Reading a Nanobody Interface, Mutation by Mutation: A DUF1684 Domain-Containing Protein

The target is a DUF1684 domain-containing protein from Bacteroidota, and the binder is a nanobody.

Target sequence: MKTIVAALLICCFATVQAQNNYNDSIQQYLSKYVKEHEVVTGDNKKGFRFYAPNPAYRFVARFEKAADSKWFNMPTSGKIQKAFRIYGTLYFSKGDTAIQLPVYQSQSLLESPRYRENLFLPFTDLTSGDETYASGRYLDLKLGDIQNGRIVLDFNKAYNPYCAYVTGKYNCPIPPRANQLPIAVMAGEKTFSGHIVAE
Starting nanobody sequence: QVQLVESGGGLVQAGGSLRLSCTASGYTYDIELMAWYRQAPGKERELVAAIRETGRINYADSVKGRFTISRDNTKNTVSLQMDSLKPEDTAVYYCNAEALVPRKWSWLSFWGQGTQVTVSS

Computed backbone of the complex, before any changes:
């Protein structure tokens, strides 16, 4: 009994320490995101809002590459559309809810030597238009993040499109219907509470 | 601030030629697409021709074989050679450029002030 109780206490301490390290890692990531933000500047940066780091919204997803995908025009918040194709699908579960989440290649970025490895993951979820930006959020992935048919999908790094801070200037892709998640993603960036610039 | 400066518009008789030019200046972004649009009175603005940084070209069906788009990436200059002009080509021609804001999946679209092309019958 005492040996079992001691082993359980040691496991609890190790679990708490691992979660604290993860939370610190996310907070450092978000601090850098705010510091380096190119659209929100000066005191307006105080308007950034985030969920507390939560490892329950970090997944190891199965990746399945698309066999044959066509280019299509993804609508944006403005008048232009941008060509994308489905590169593959991410599979993961939240509780009993199984999720399939397409990830995209941009034709523009694929043609650029600097950005050809970038993958686009737009999404909406049950927080969209409530606690988070109404038009959805993004995650950045790269081809090299896929290892042995799996990829870390960490919604604690989800961020608002630039269109959440400035109206009338940027053209930001609108998440496709297939990227509307049937869960509440209570992680990452929340609705901006600062001054929204109209241009 | 990106500025697009157009030149080369004017009046020409049917069957004639004009060459439009547009230079992008003041940019800090990669210009991935340059294009010409036109708008006739009472009509919506329509794409005429587009050329990507890679050299890939698209033309509207109504101008194929008559118009030629070209681009100098080192000067960020786009040109539209317009041959065999018809009265139906009469419009204000606008230069357009699209730039990517890197790693943030955000695009900017810039427009020139337009240049009048008038084709008399």
């Amino acid at each position: 009994m005492k040996t079992i109780v001691a082993a359980l206490l040691i496991c609890c301490f190790a679990t708490v320490q691992a979660q604290n390290n993860y939370n610190d890692s996310i907070q450092q990531y978000l601090s850098k995101y705010v510091k380096e933000h190119e659209v929100v500047t000066g005191d307006n940066k105080k308007g950034f809002r985030f969920y507390a780091p939560n490892p329950a919204y970090r997944f190891v997803a199965r990746f399945e590459k698309a066999a044959d995908s066509k280019w299509f025009n993804m609508p944006t918040s403005g008048k232009i559309q941008k060509a994308f194709r489905i590169y593959g699908t991410l599979y993961f579960s939240k509780g009993d809810t199984a999720i399939q989440l397409p990830v995209y290649q941009s034709q523009s970025l694929l043609e650029s030597p600097r950005y050809r490895e970038n993958l686009f993951l737009p999404f909406t979820d049950l927080t969209s238009g409530d606690e988070t930006y109404a038009s959805g959020r993004y995650l950045d992935l790269k081809l090299g993040d896929i290892q042995n048919g799996r990829i870390v999908l960490d919604f604690n790094k989800a961020y608002n499109p630039y269109c959440a801070y400035v109206t009338g200037k940027y053209n930001c892709p609108i998440p496709p219907r297939a990227n509307q998640l049937p869960i509440a993603v209570m992680a990452g960036e929340k609705t901006f509470s600062g001054h929204i610039v109209a241009e | 601030q990106v500025q697009l400066v157009e030149s080369g518009g004017g009046l020409v008789q049917a069957g004639g030629s004009l060459r439009l030019s547009c230079t992008a200046s003041g940019y800090t972004y990669d210009i991935e697409l340059m294009a010409w649009y036109r708008q006739a009175p009472g009509k919506e603005r329509e794409l005429v021709a587009a050329i990507r940084e890679t050299g890939r070209i698209n033309y509207a069906d109504s101008v194929k074989g008559r118009f030629t788009i070209s681009r100098d990436n080192t000067k960020n200059t786009v040109s539209l050679q317009m041959d065999s002009l018809k009265p139906e080509d009469t419009a204000v021609y606008y230069c357009n450029a699209e730039a990517l804001v890197p790693r943030k999946w955000s695009w900017l679209s810039f427009w020139g002030q337009g240049t009048q092309v008038t084709v008399s019958s």

Everything below, poses and binding outcomes alike, is computed from modelled complexes and has not been measured; residues are numbered sequentially along each chain.

1. The first candidate carries L100E+K104G, both in CDR3, and is predicted to bind better than the starting design. In the start, the binder's L100 lies against the target's L109, and K104 against the target's Y162. Afterwards E100 hydrogen-bonds to the target's S108, while G104 makes only faint contact with Y138 and Y162. Elsewhere the binder's E32 loses its salt bridge to the target's K82. A likely reason for the gain is that glutamate can hydrogen-bond to a serine and leucine's side chain cannot, though the two mutations are not separated. Both are carried forward in the current lead.

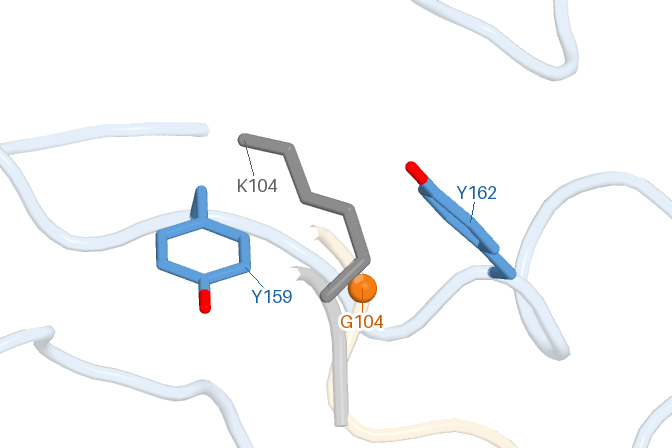
K104G in close-up, with the old side chain in gray, the new one in orange and the target's Y159 and Y162 in blue. Each close-up shows one of several predicted models, with close polar atoms joined by dashes; the text goes by what most predictions agree on, which may be fewer bonds.

2. P102D+S106D puts two acidic residues into CDR3, and the candidate is predicted to bind far worse than the current lead. In the lead, P102 rests on the target's L109 and Y115, and S106 on its Y170. With both aspartates in place, the model finds no placement it can trust, so no new contacts can be read. Perhaps a charged aspartate is a poor replacement for proline against the nonpolar side chain of L109. The pair was tried together, so neither mutation can be blamed alone, and the lead is unchanged.

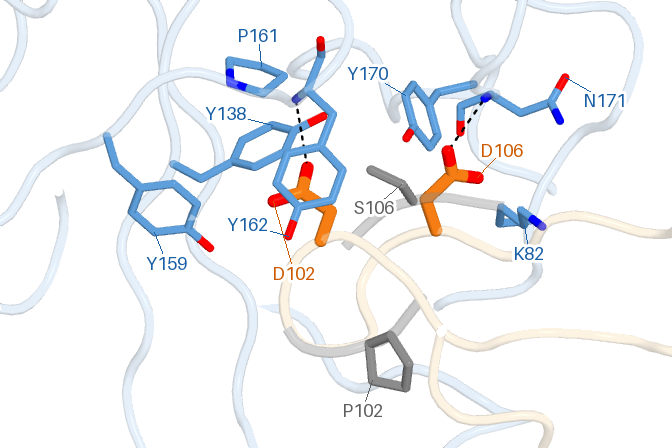
P102D and S106D in close-up, with target residues including K82, Y138, Y162, Y170 and N171.

3. With R52F in CDR2 and S109L at the end of CDR3, the next candidate is predicted to bind better. The old R52 sits near the target's K82, positive beside positive; F52 instead packs against the target's I80. At 109, serine hardly meets the target, whereas leucine lies along K169 and Y170, with a backbone-to-backbone hydrogen bond to K169. The binder's E32 also regains its salt bridge to K82. The gain probably reflects relief of charge repulsion together with added nonpolar contact. Both mutations join the current lead.

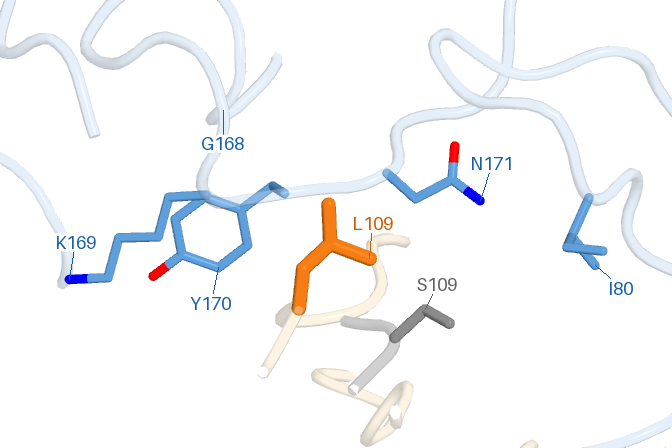
S109L in close-up, with the target's I80, G168, K169, Y170 and N171.

4. E32D+L33V+W105P+W107A changes two CDR1 and two CDR3 positions, and the result is predicted to bind far worse. In the lead, E32 pairs with the target's K82 and L33 touches I80. W105 is surrounded by F84, L109, N118, L119, F120 and Y138 and hydrogen-bonds to D140, while W107 covers K82, F84, N171 and P173. The mutated version has no dependable pose. Losing two large aromatic side chains at once is a plausible cause, but four changes were made together. The lead stays as it was.

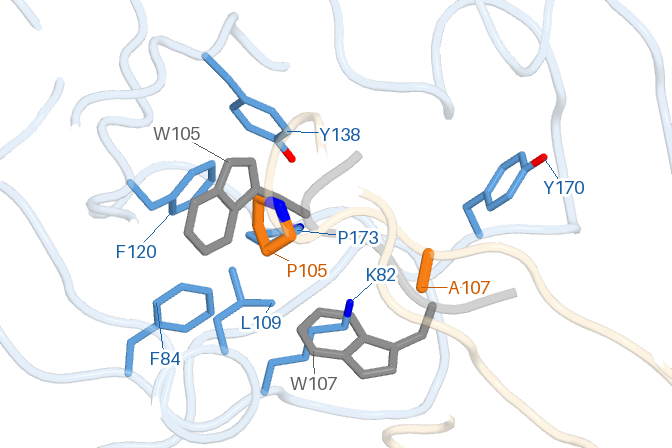
W105P and W107A in close-up, with target residues including K82, F84, L109, F120, Y138 and P173.

5. The candidate with E32N+R103Y+W105T+L108W is predicted to bind far worse than the current lead. Before the change, E32 and R103 form salt bridges with the target's K82 and E38 respectively, W105 fills its largely aromatic and nonpolar surroundings, and L108 leans on K169 and Y170. Afterwards no reliable pose emerges. One likely factor is charge: neither asparagine nor tyrosine can replace the salt bridges lost at 32 and 103. The separate contributions remain unknown, and none of the four mutations is kept.

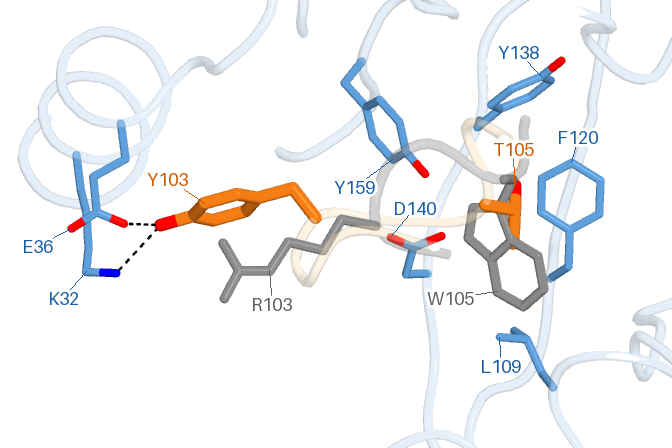
W105T and R103Y in close-up, with target residues including E36, L109, F120, Y138 and D140.

6. W105N+W107E replaces both CDR3 tryptophans with polar residues, and binding is predicted to be far worse. The lead's W105 touches the target's F84, L109, L119, F120 and Y138, among others, and W107 spans K82, F84, N171 and P173, with a backbone-to-backbone hydrogen bond to N171. The new model gives no pose firm enough to interpret. Asparagine and glutamate are smaller and more polar than tryptophan, so they probably suit these surroundings poorly. The current lead keeps both tryptophans.

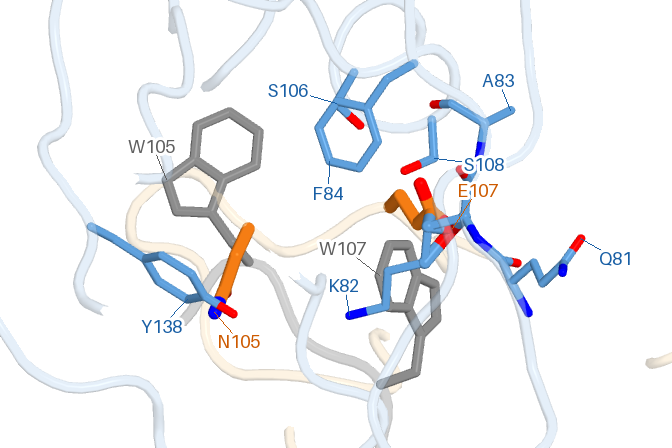
W105N and W107E in close-up, with target residues including K82, F84, S106, S108 and Y138.

7. Four mutations, F52K+E100D+P102F+R103V, make a candidate that is predicted to bind far worse. This time the contacts can be followed. K52 loses F52's packing on the target's I80, and D100 loses E100's hydrogen bond to S108 and its contact with L109. F102 still lies on L109 and Y115, as proline did, while V103 gives up the salt bridge to E38 and touches Y162 instead. The binder's W111 gains a side-chain hydrogen bond to the backbone of G168. That gain apparently does not offset the lost nonpolar and polar contacts, whose individual weights are unresolved. The lead does not change.

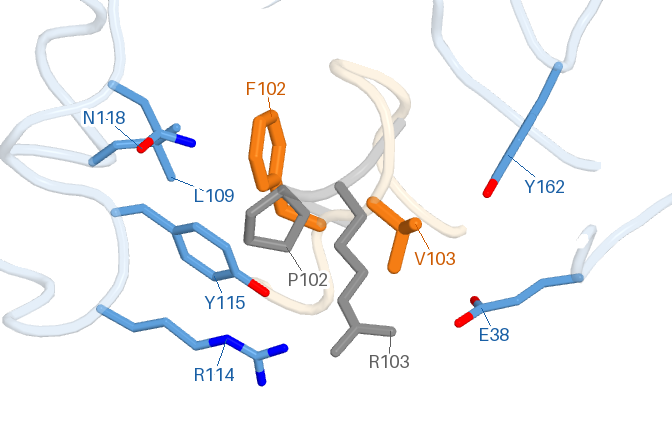
R103V and P102F in close-up, with target residues including E38, L109, Y115 and Y162.

8. E32D+L33V+E53R+L108K, spread over all three CDRs, is predicted to bind better than the current lead. D32 keeps the salt bridge to the target's K82, and V33 keeps contact with I80. E53 had no steady partner, and R53 only grazes S108. K108 still packs on Y170 but loses L108's contact with K169. Nearby, the binder's E98 gains contact with I80, while S106 and W107 lose their packing on Y170 and N171. These modest shifts do not clearly explain the improvement. All four mutations enter the current lead.

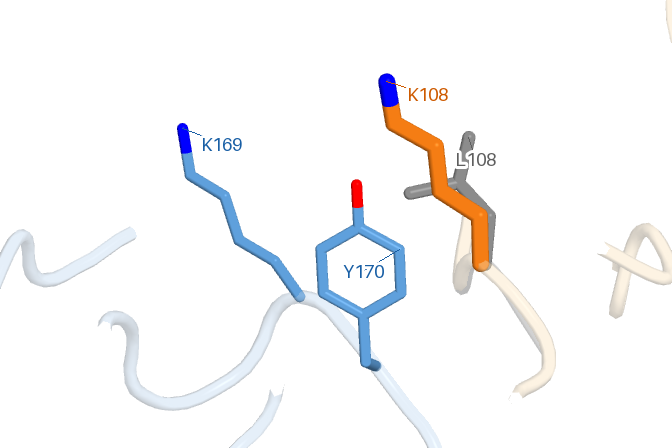
L108K in close-up, with the target's K169 and Y170.

9. Next come W107E+K108P, neighbors in CDR3, and the candidate is predicted to bind far worse. In the lead, W107 packs on the target's K82, F84 and P173 and shares a backbone-to-backbone hydrogen bond with N171; K108 lies on Y170. No trustworthy pose remains after the change. Glutamate could in principle attract K82, but it lacks the broad aromatic surface that meets F84 and P173, which may matter more. Proline at 108 could also contribute. The lead carries on without either mutation.

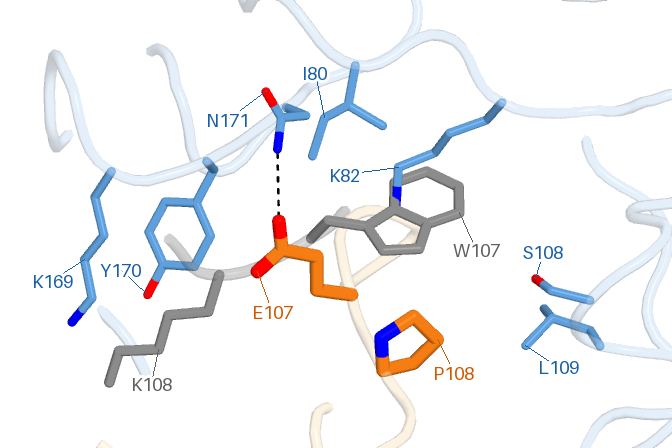
W107E and K108P in close-up, with target residues including I80, K82, K169, Y170 and N171.

10. For W105P+W107E the prediction is again far worse binding than the current lead. W105 had packed among the target's F84, L109, N118, L119, F120 and Y138 and hydrogen-bonded to D140; W107 had covered K82, F84 and P173. The model offers no confident arrangement for their replacements. As neither proline nor glutamate is aromatic, the likely problem is lost aromatic contact, although the two sites are not tested separately. Both mutations are dropped.

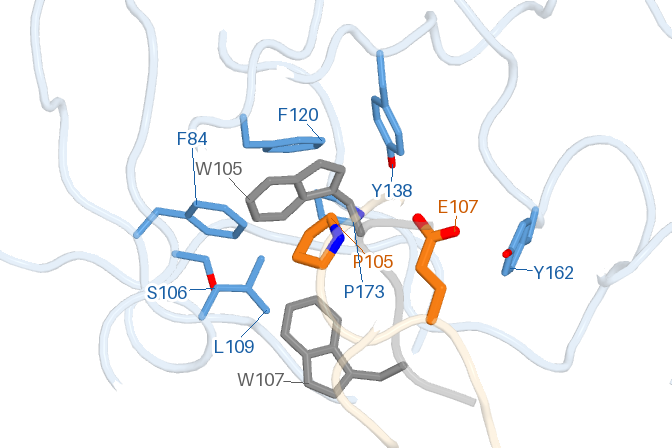
W105P and W107E in close-up, with target residues including F84, L109, F120, Y138 and P173.

11. D32E+R56G, in CDR1 and CDR2, is predicted to bind about as well as the current lead. E32 keeps the salt bridge to the target's K82 and adds contact with S108. G56 loses the hydrogen bond that R56 makes to N73. The similar outcome fits the preserved negative charge at 32, and suggests that the N73 contact contributes little. With no clear gain, the lead keeps D32 and R56.

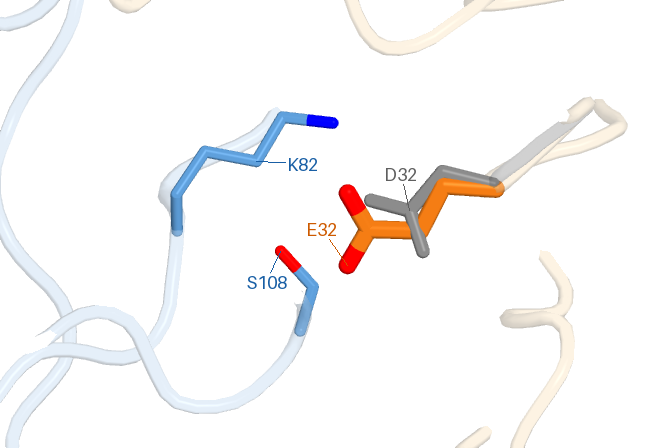
D32E in close-up, with the target's K82 and S108.

12. D32E+E98Y+E100A+L109F is predicted to bind far worse. E32 holds its salt bridge to the target's K82, but Y98 loses the one E98 makes there, while keeping its contacts with I80 and N171. A100 loses the hydrogen bond to S108. F109 gives up the backbone bond to K169 and the packing on K169 and Y170, keeping only a slight touch on I80. The binder's V33, Y37 and L47 also lose contacts. Tyrosine and alanine cannot supply the negative charge of the glutamates they replace, a plausible part of the loss. The lead is unchanged.

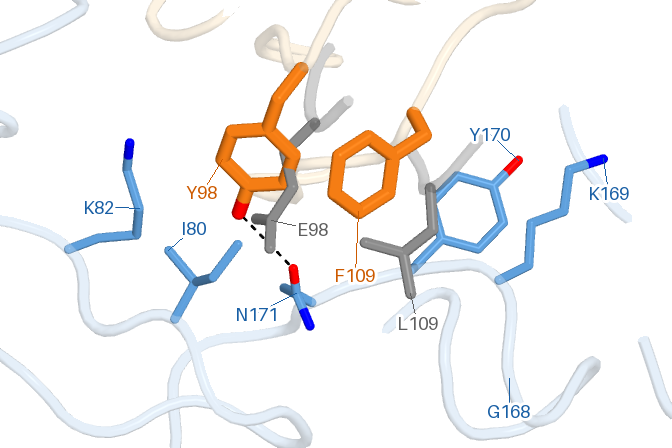
E98Y and L109F in close-up, with target residues including I80, K82, K169, Y170 and N171.

13. The candidate carrying R56L+R103K is predicted to bind about as well as the current lead. L56 has no steady partner in place of R56's hydrogen bond to the target's N73. K103 loses the salt bridge to E38 but stays loosely near E36, E38, Y159 and Y162. Lysine keeps arginine's positive charge near two acidic residues, which may be why the change is tolerated. Neither mutation is adopted.

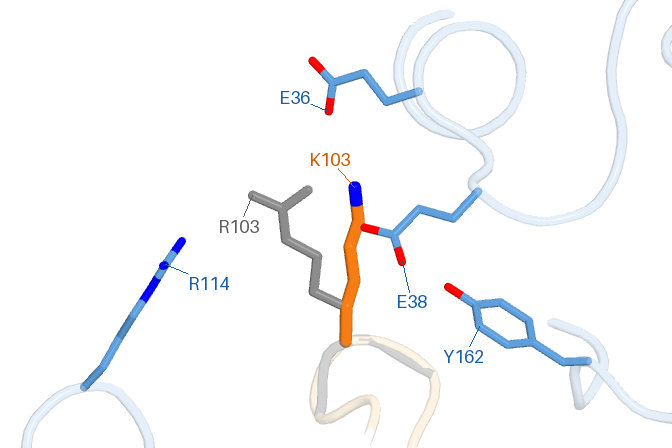
R103K in close-up, with the target's E36, E38, R114 and Y162.

14. F52R+S106K adds two positive charges, one in CDR2 and one in CDR3, and is predicted to bind far worse. F52 had packed on the target's I80, and S106 had only light contact with Y162, Y170, N171 and C172. The altered candidate has no dependable pose. Arginine at 52 could again place positive charge near K82, as in the starting design, but the effect of lysine at 106 cannot be separated. The current lead remains.

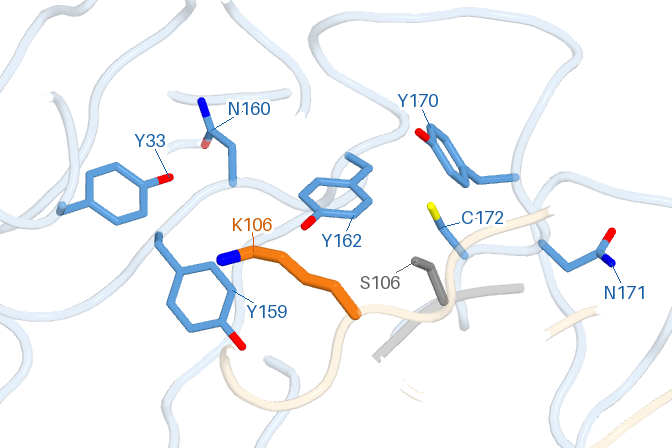
S106K in close-up, with target residues including Y159, Y162, Y170, N171 and C172.

15. V33L+A50D, in CDR1 and CDR2, yields a candidate that is predicted to bind far worse. L33 still packs on the target's I80, as V33 did. A50 had slight contact with I80, D50 has no steady partner, and the binder's F52 loses its own packing on I80. Because an earlier lead already carried L33, the charged aspartate near a nonpolar isoleucine is the likelier culprit, though the pair was not split. Neither mutation is kept.

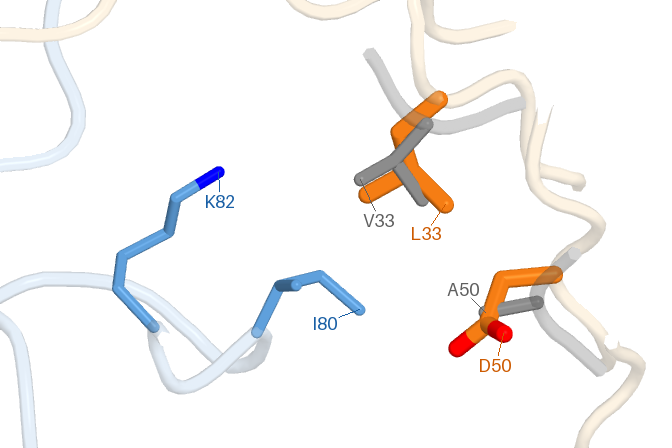
V33L and A50D in close-up, with the target's I80 and K82.

The overall best is therefore the candidate from paragraph 8, predicted to bind far better than the starting design. It carries E32D, L33V, R52F, E53R, L100E, K104G, L108K and S109L.

Final nanobody sequence: QVQLVESGGGLVQAGGSLRLSCTASGYTYDIDVMAWYRQAPGKERELVAAIFRTGRINYADSVKGRFTISRDNTKNTVSLQMDSLKPEDTAVYYCNAEAEVPRGWSWKLFWGQGTQVTVSS

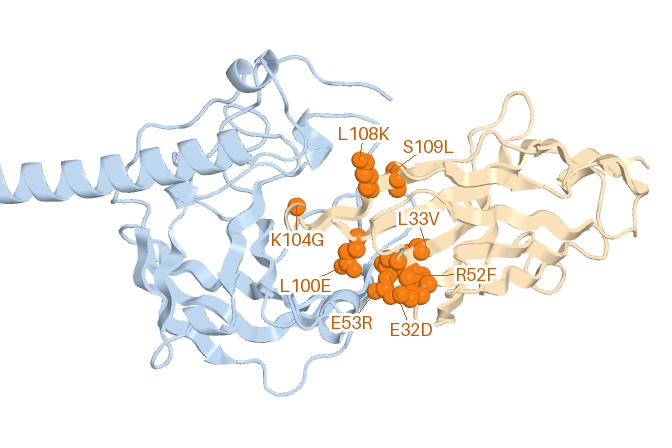
The whole final complex, with the target in pale blue, the binder in pale orange and the side chains that differ from the start as orange spheres.

What this target wants from a binder, as far as the predictions show, is an aromatic and nonpolar core with well-placed charges around it. They favor tryptophan at 105, among the target's F84, L109, L119, F120 and Y138, and at 107, over F84 and P173. Every candidate that replaced either one fared far worse, though always alongside other mutations.

Around the target's K82, the predictions favor acidic side chains at 32 and 98; aspartate and glutamate both serve at 32. Glutamate at 100 suits S108. Near I80, they favor phenylalanine at 52, with valine or leucine at 33, and advise against a positive charge at 52 or aspartate at 50. Leucine at 109 suits K169 and Y170, and proline at 102 suits L109 and Y115. At 106, both charged replacements appeared in failing pairs, so the small, neutral serine is the safer choice.

Some positions look forgiving: 56 tolerates glycine or leucine, and 103 accepts lysine for arginine. Since most mutations were tried in groups, these are leanings to test one at a time, not settled rules.